Interviewer: The target is a response regulator, with the sequence: MTTIDAGQPAAQSPADLPGDVLIVEDDPLIALDLSETIMSFGVASVRTAGTVAGALQQIDERKPDFVLLDLRLGGEKSFAVAQRLKTLMIPFAFTTGYVGTGGVPAAFADVAVLIKPYVLDNLRIALQSWRASA

The starting minibinder is: SEIIEYFRREAEKISDDPEAQVLFVRAIELLASGNPKAMKRAKLYIEKYPEFKELAEFFIKYLKENQ

In silico complex, binder last:
Amino acid sequence: MTTIDAGQPAAQSPADLPGDVLIVEDDPLIALDLSETIMSFGVASVRTAGTVAGALQQIDERKPDFVLLDLRLGGEKSFAVAQRLKTLMIPFAFTTGYVGTGGVPAAFADVAVLIKPYVLDNLRIALQSWRASA
Amino acid sequence: SEIIEYFRREAEKISDDPEAQVLFVRAIELLASGNPKAMKRAKLYIEKYPEFKELAEFFIKYLKENQ
Repeated sequence: MTTIDAGQPAAQSPADLPGDVLIVEDDPLIALDLSETIMSFGVASVRTAGTVAGALQQIDERKPDFVLLDLRLGGEKSFAVAQRLKTLMIPFAFTTGYVGTGGVPAAFADVAVLIKPYVLDNLRIALQSWRASA
Repeated sequence: SEIIEYFRREAEKISDDPEAQVLFVRAIELLASGNPKAMKRAKLYIEKYPEFKELAEFFIKYLKENQ
């Protein structure tokens, strides 16, 4: 077998983490912080979208393994994205900037809500449990 | 950690905004990491909430004196 390059490291997510995470977050600083944090856990691919339309486009182009979905995107509720994710059976969790979980429809009552992902332990646990979040 | 909790409580004395308080705690965690990229993000958070600037400087002094 002459095509194996023993000198190149294989970049893959650890077995208990998703291979491709989409972050849906309209604040670019929070999106950057989340992205760098999740990559530091060893996740191989992290993408970001700042709008409902952008998130839907990225999901349709290539289905992510897991999505972190902000409840509000520039004053727009993100439930259209959540519905699409449920239809496609893509696991996800909501994020919020503080303790408020009001206004989450009953259709999404089973979906975990994380208080913004700068709480490292909660974020790591959610990523490690990603298959169960579907 | 006990030191992070202390600074969180000090931030609560400065601001009633829960988002600001949480992002301040994130900023000091980033400062404590020692990673240049993380410290740049911490600076951006502090710039967003300048009411915490003096508290952040106090935390930086704490880090220097305890490391």

Designer: All the structures and binding outcomes here are computed predictions, and none is a laboratory measurement.

Interviewer: Binder K48, in helix 3, forms a salt bridge with target D27. Where does the K48R mutant stand relative to the start?

Designer: Far ahead in predicted binding, so it becomes the parent sequence. R48 keeps the bridge and also rests against target L29. Its broader tip may let it reach the acid and cover the leucine together.

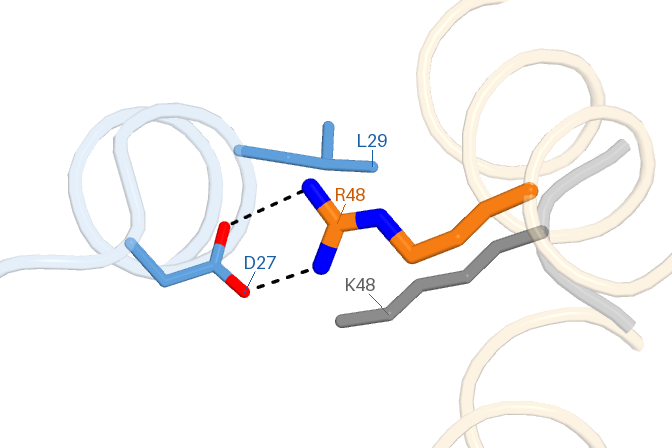
K48R beside target D27 and L29, with the old side chain gray, the new one orange and target residues blue. These views use one predicted model apiece and draw its polar contacts as dashes; some don't hold up in repeat predictions, and the text doesn't count them.

Interviewer: Binder Q21 has no steady contact, R41 touches target L32 and bridges to D33 and E36, and Y45 touches target L29 and hydrogen-bonds to D33. Does Q21R/R41M/Y45F retain, exceed or fall short of the parent's binding?

Designer: It is predicted to exceed it, and all three mutations carry forward. R21 makes no steady contact, M41 meets target L29, L32 and D33, and F45 keeps target L29. The binder shifts, bringing its L23 against target L29 and D33, and its L30 against target E36. Nonpolar packing may outweigh the lost polar bonds, though no single mutation can take the credit.

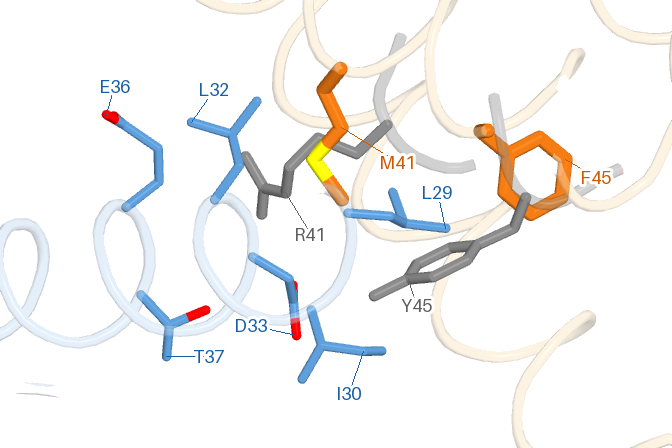
R41M/Y45F with target L29, I30, L32, D33, E36 and T37.

Interviewer: Binder K37, in helix 3, forms a salt bridge with target E36. Does K37I bind more tightly than the parent sequence?

Designer: No, modelled binding is weaker. I37 touches target L32 and E36, and binder E19 settles against target P117, but the bridge goes and binder L30 loses target E36. A nonpolar residue probably suits that acid less well.

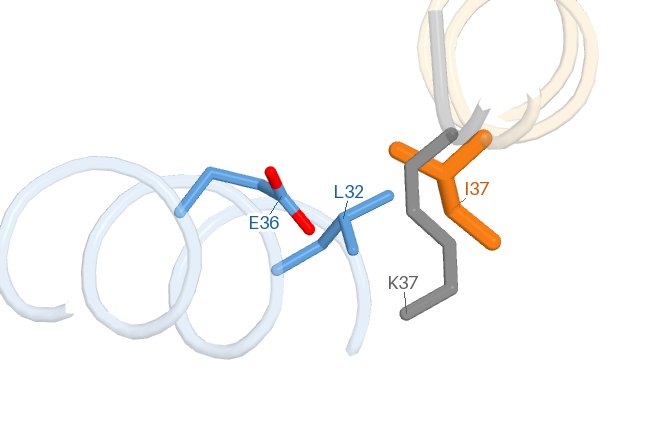
K37I beside target L32 and E36.

Interviewer: Binder P18 grazes target P117, and K40 touches target L32. Binder R26, in helix 2, bridges to target D33, lies against L120 and hydrogen-bonds to the Y118 backbone. Should P18F/R26N/K40Y be avoided?

Designer: Yes, predicted binding drops sharply, with no reliable placement of the binder. Asparagine lacks arginine's reach and charge, a plausible cause, but the other mutations may contribute.

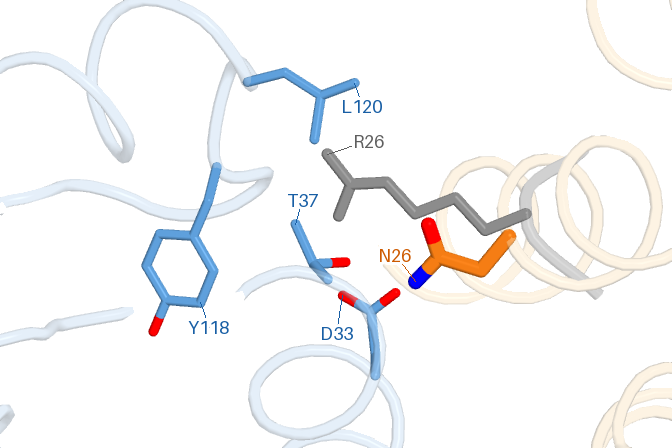
R26N laid onto the parent's pose, with target D33, T37, Y118 and L120.

Interviewer: Binder E19 brushes target I30, K116 and P117, loop residue N35 hydrogen-bonds to target E36, and F45 touches target L29. Where does E19V/N35V/F45Y stand?

Designer: Far behind the parent in the predictions, and its position on the target is uncertain. Valine's side chain cannot make N35's hydrogen bond, which may be part of the reason.

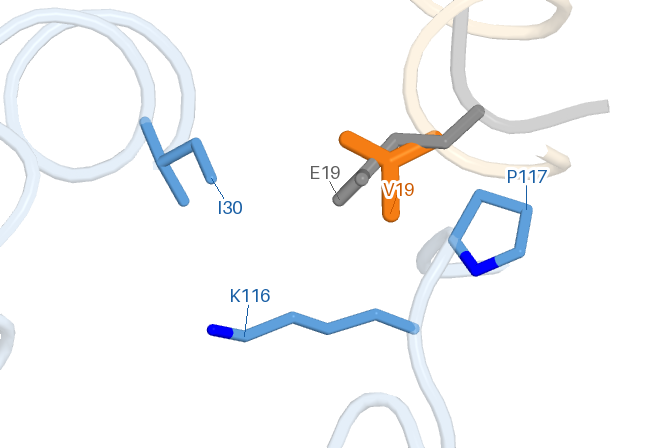
E19V near target I30, K116 and P117.

Interviewer: L23F/R26I/N35V changes binder L23, which lies against target L29 and D33, and the residues bonding to target D33 and E36. Does it retain the parent's binding?

Designer: It is computed to fall far short, without a dependable bound structure. Both polar links become impossible, and phenylalanine might crowd the interface, but these effects can't be separated.

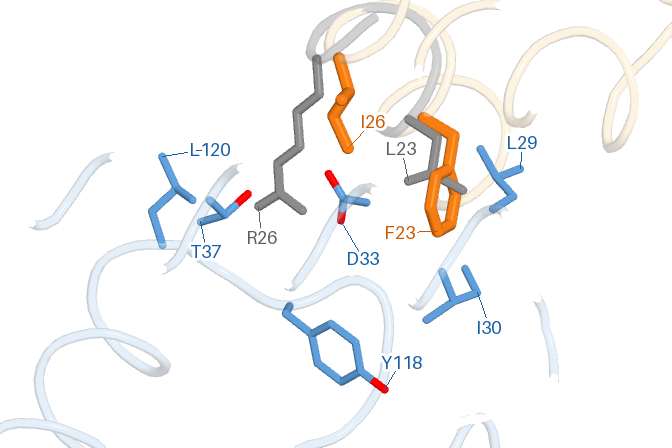
L23F/R26I overlaid on the parent's pose, near target L29, D33, Y118 and L120.

Interviewer: R26V/K37H/F45L replaces the binder's partners for target D33, E36 and L29, respectively. Does it bind more tightly?

Designer: No, predicted binding is much weaker, and no convincing complex emerges. Removing positive charge opposite two acids is a likely contributor, since histidine is mostly neutral.

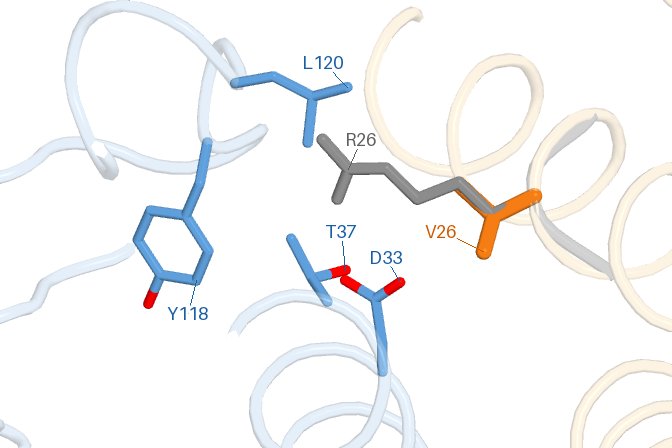
R26V placed on the parent's pose, with target D33, T37, Y118 and L120.

Interviewer: Binder I28, in helix 2, has no lasting target contact. Should I28L be avoided?

Designer: Not necessarily; it is predicted to be neutral, and the parent stays. L28 also makes no steady contact, although binder E19 now rests on target P117. A conservative swap outside the interface presumably changes little.

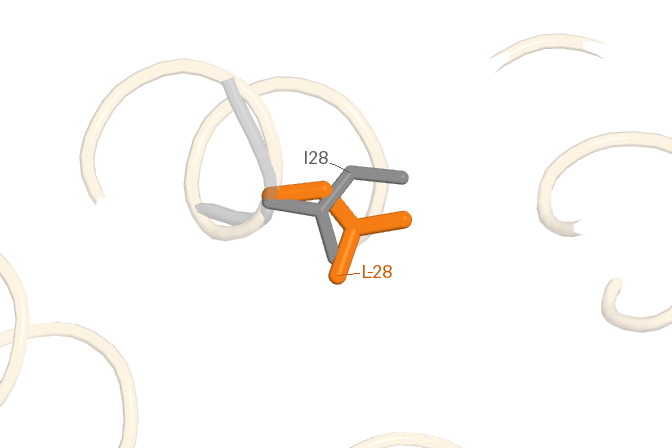
I28L, with no target residue close enough to draw.

Interviewer: Binder L44, in helix 3, sits against target P28 and L29. Where does L44I stand relative to the parent sequence?

Designer: Behind it in modelled binding. I44 keeps target L29 but loses P28. Branching nearer the backbone seems to fit less well, even with similar hydrophobicity.

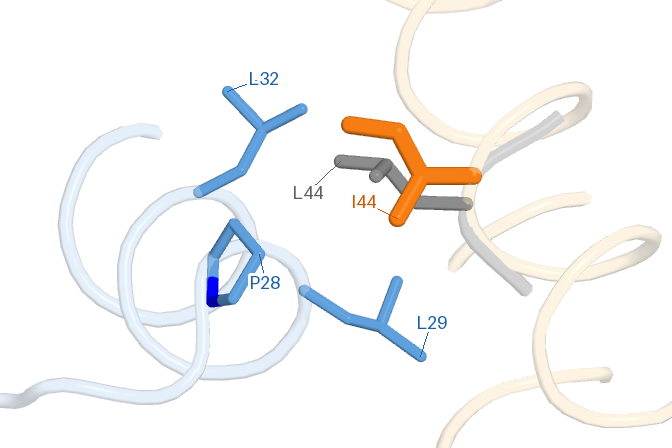
L44I with target P28, L29 and L32.

Interviewer: Binder K40 touches target L32, M41 covers target L29, L32 and D33, and R48 engages target D27 and L29. Does K40E/M41A/R48K match the parent's binding?

Designer: It is predicted to fall far short. E40 and K48 keep those partners, but A41 only grazes the leucines, and binder L30 loses target E36. Lost methionine packing may be responsible, as may extra negative charge near an acidic surface.

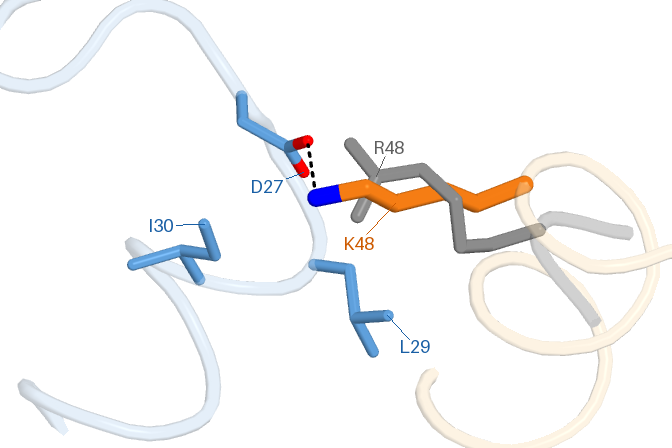
R48K beside target D27, L29 and I30.

Interviewer: M41G alone changes the binder's methionine over target L29, L32 and D33. Is binding tighter?

Designer: No, it is computed to be far weaker, and the binder can't be placed with confidence. Glycine removes the side chain spanning both leucines and may also loosen helix 3.

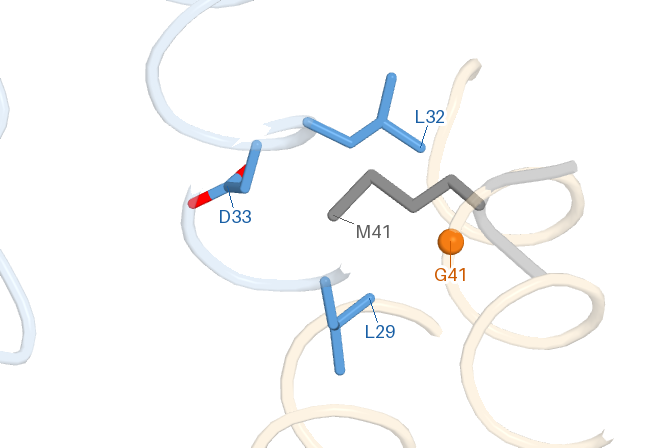
M41G with target L29, L32 and D33.

Interviewer: Binder E19, in helix 2, only skims target I30, K116 and P117. Should E19W be avoided?

Designer: Not necessarily; predicted binding is about the same, and the parent keeps E19. Tryptophan lies against all three, plus target Y118. The contacts don't explain why that extra packing brings no gain.

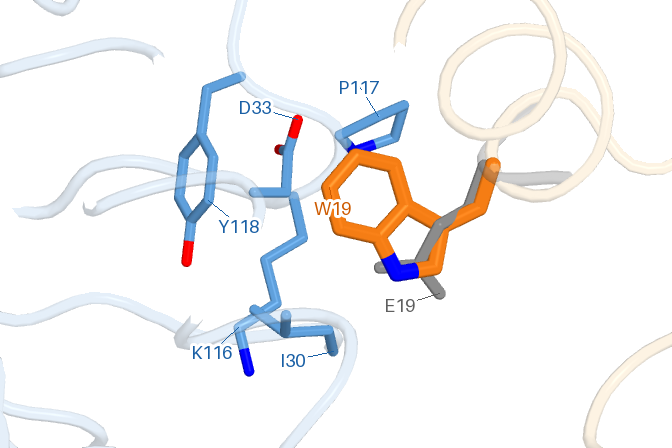
E19W with target I30, D33, K116, P117 and Y118.

Interviewer: Binder R48 bridges to target D27 and touches L29. Where does R48K stand on its own?

Designer: Ahead in predicted binding, making it the new parent sequence. Lysine keeps both contacts, so they don't explain the gain. Arginine's earlier advantage may depend on its surroundings: with Q21R/R41M/Y45F present, lysine reaches target L29 too.

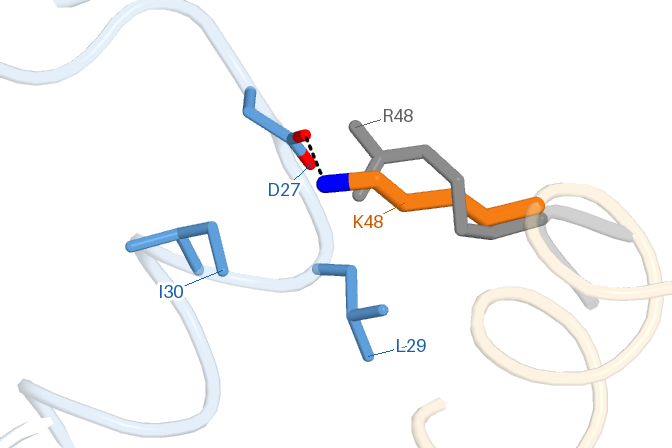
R48K with target D27, L29 and I30.

Interviewer: Binder L23 touches target L29 and D33, R26 holds target D33, Y118 and L120, and loop residue Y49 meets target L29. Does L23R/R26Y/Y49W retain, exceed or fall short of this parent's binding?

Designer: It falls far short in the predictions, leaving no trustworthy arrangement. Losing the salt bridge while placing a charge beside target L29 could both be costly.

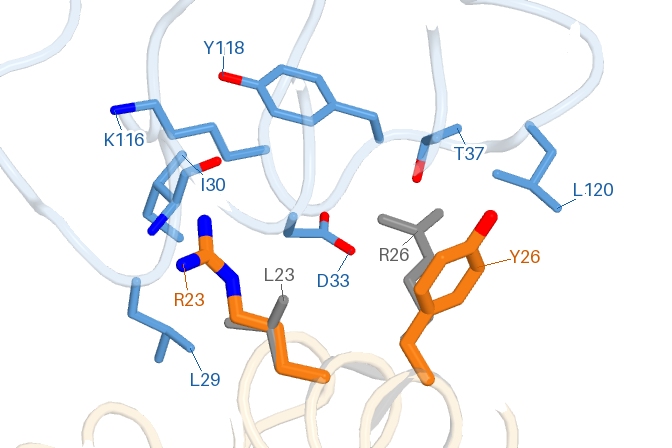
L23R/R26Y laid onto the parent's pose, near target L29, D33, Y118 and L120.

Interviewer: In helix 2, binder V22 touches target P117 and A27 has no steady partner, while N35 bonds to target E36 from the loop. Does V22T/A27L/N35E bind more tightly?

Designer: No, modelled binding is much weaker. T22 keeps the proline contact and L27 gains none, but E35 sits close to target E36. Repulsion between the acids is plausible, though the larger leucine could also disturb the binder's fold.

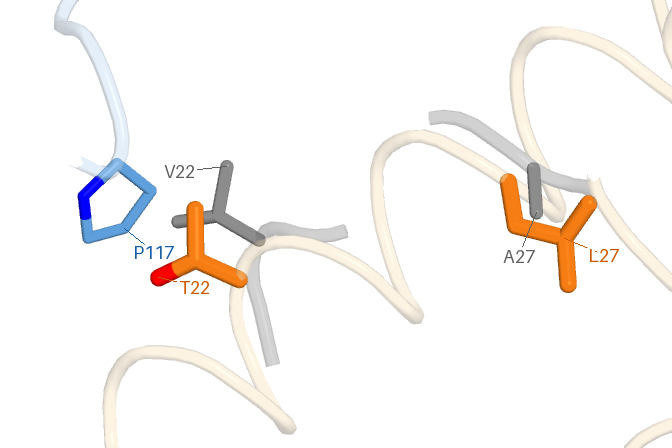
V22T/A27L with target P117.

Interviewer: L23F/R26K/K40G alters binder residues that touch target L29, D33 and L32, respectively. Should it be avoided?

Designer: Yes, expected binding drops steeply, and the docking is unresolved. Lysine keeps the charge but may not reproduce arginine's hydrogen bonding. Added bulk at 23 or glycine in helix 3 could equally be responsible.

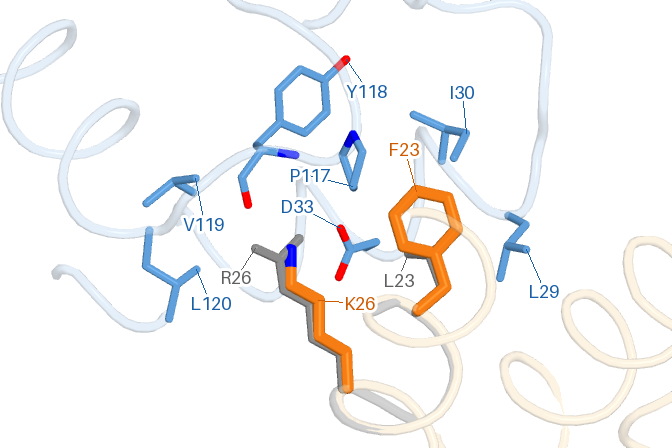
L23F/R26K overlaid on the parent's pose, near target L29, D33, Y118 and L120.

Interviewer: Binder K37 now lies along target L32 and E36. Where does K37Y stand?

Designer: Behind the parent in predicted binding. Y37 keeps target E36 but loses L32. Since isoleucine touches both and also does worse, lysine's charge or flexibility may be what matters.

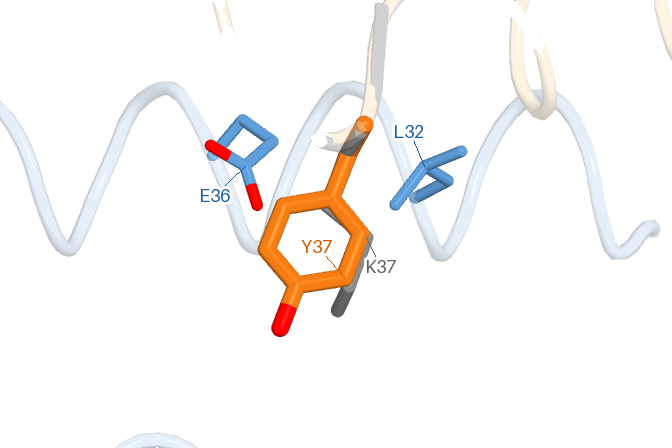
K37Y beside target L32 and E36.

Interviewer: Binder V22 rests on target P117. Does V22T alone retain the parent's binding?

Designer: It is predicted to retain it, and the parent is unchanged. Threonine keeps the contact, probably because its shape resembles valine's. That points to A27L, N35E or the combination as the source of the earlier loss.

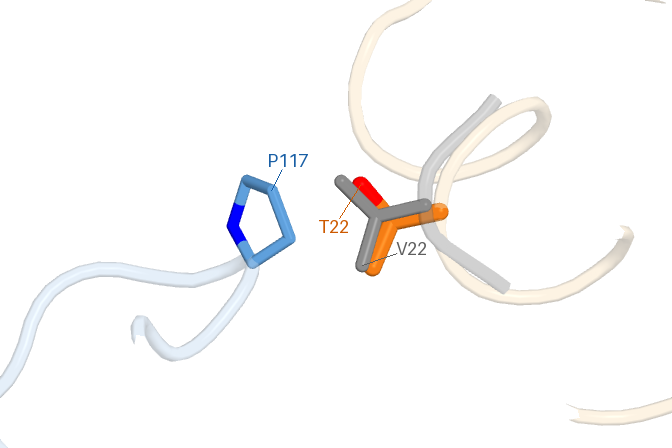
V22T beside target P117.

Interviewer: Binder E19 now touches target P117, R26 holds target D33, Y118 and L120, and L44 covers target P28 and L29. Does E19D/R26M/L44K bind more tightly?

Designer: No, computed binding is far weaker, with no credible bound position. Methionine cannot form the salt bridge, and lysine brings charge to a nonpolar patch; either may contribute.

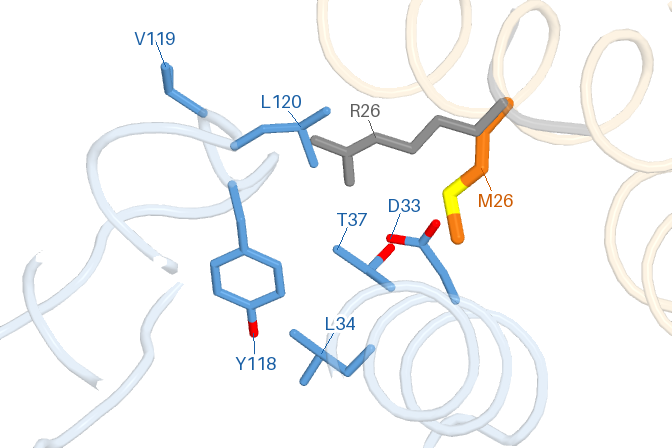
R26M placed on the parent's pose, near target D33, T37, Y118 and L120.

Interviewer: Which design is best overall?

Designer: The Q21R/R41M/Y45F mutant, with position 48 back to lysine. It is predicted to bind far better than the start, through a confidently modelled interface. Its sequence is: SEIIEYFRREAEKISDDPEARVLFVRAIELLASGNPKAMKMAKLFIEKYPEFKELAEFFIKYLKENQ

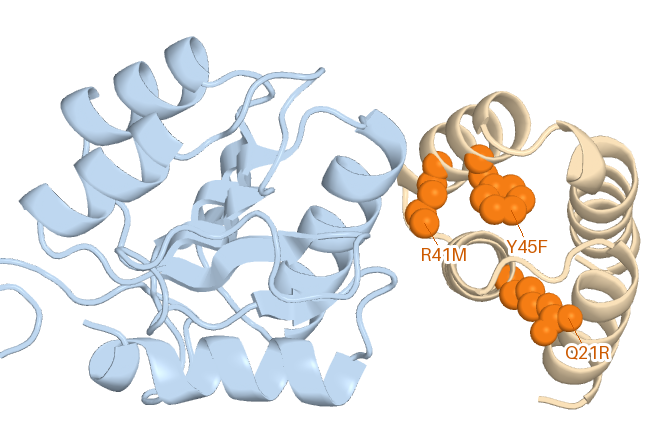
The final complex, with the target pale blue, the binder pale orange and side chains that differ from the start as orange spheres.

Interviewer: What does this target want from a binder?

Designer: The predictions favor nonpolar cover for target P28, L29 and L32, supplied by binder L23, M41, L44, F45 and Y49. Single mutations support methionine over glycine at 41 and leucine over isoleucine at 44.

Around that patch, they favor positive or hydrogen-bonding partners for the target's acids: binder R26 for D33, N35 and K37 for E36, and residue 48 for D27, where the choice of lysine or arginine depends on the surrounding sequence. Near target P117, the binder tolerates tryptophan at 19 or threonine at 22 without predicted gain.

They argue against stripping the side chain from binder position 41 or putting isoleucine or tyrosine at 37. Replacing R26 or N35 also looks risky, since every such mutant is predicted to bind far worse, although each carries other mutations too.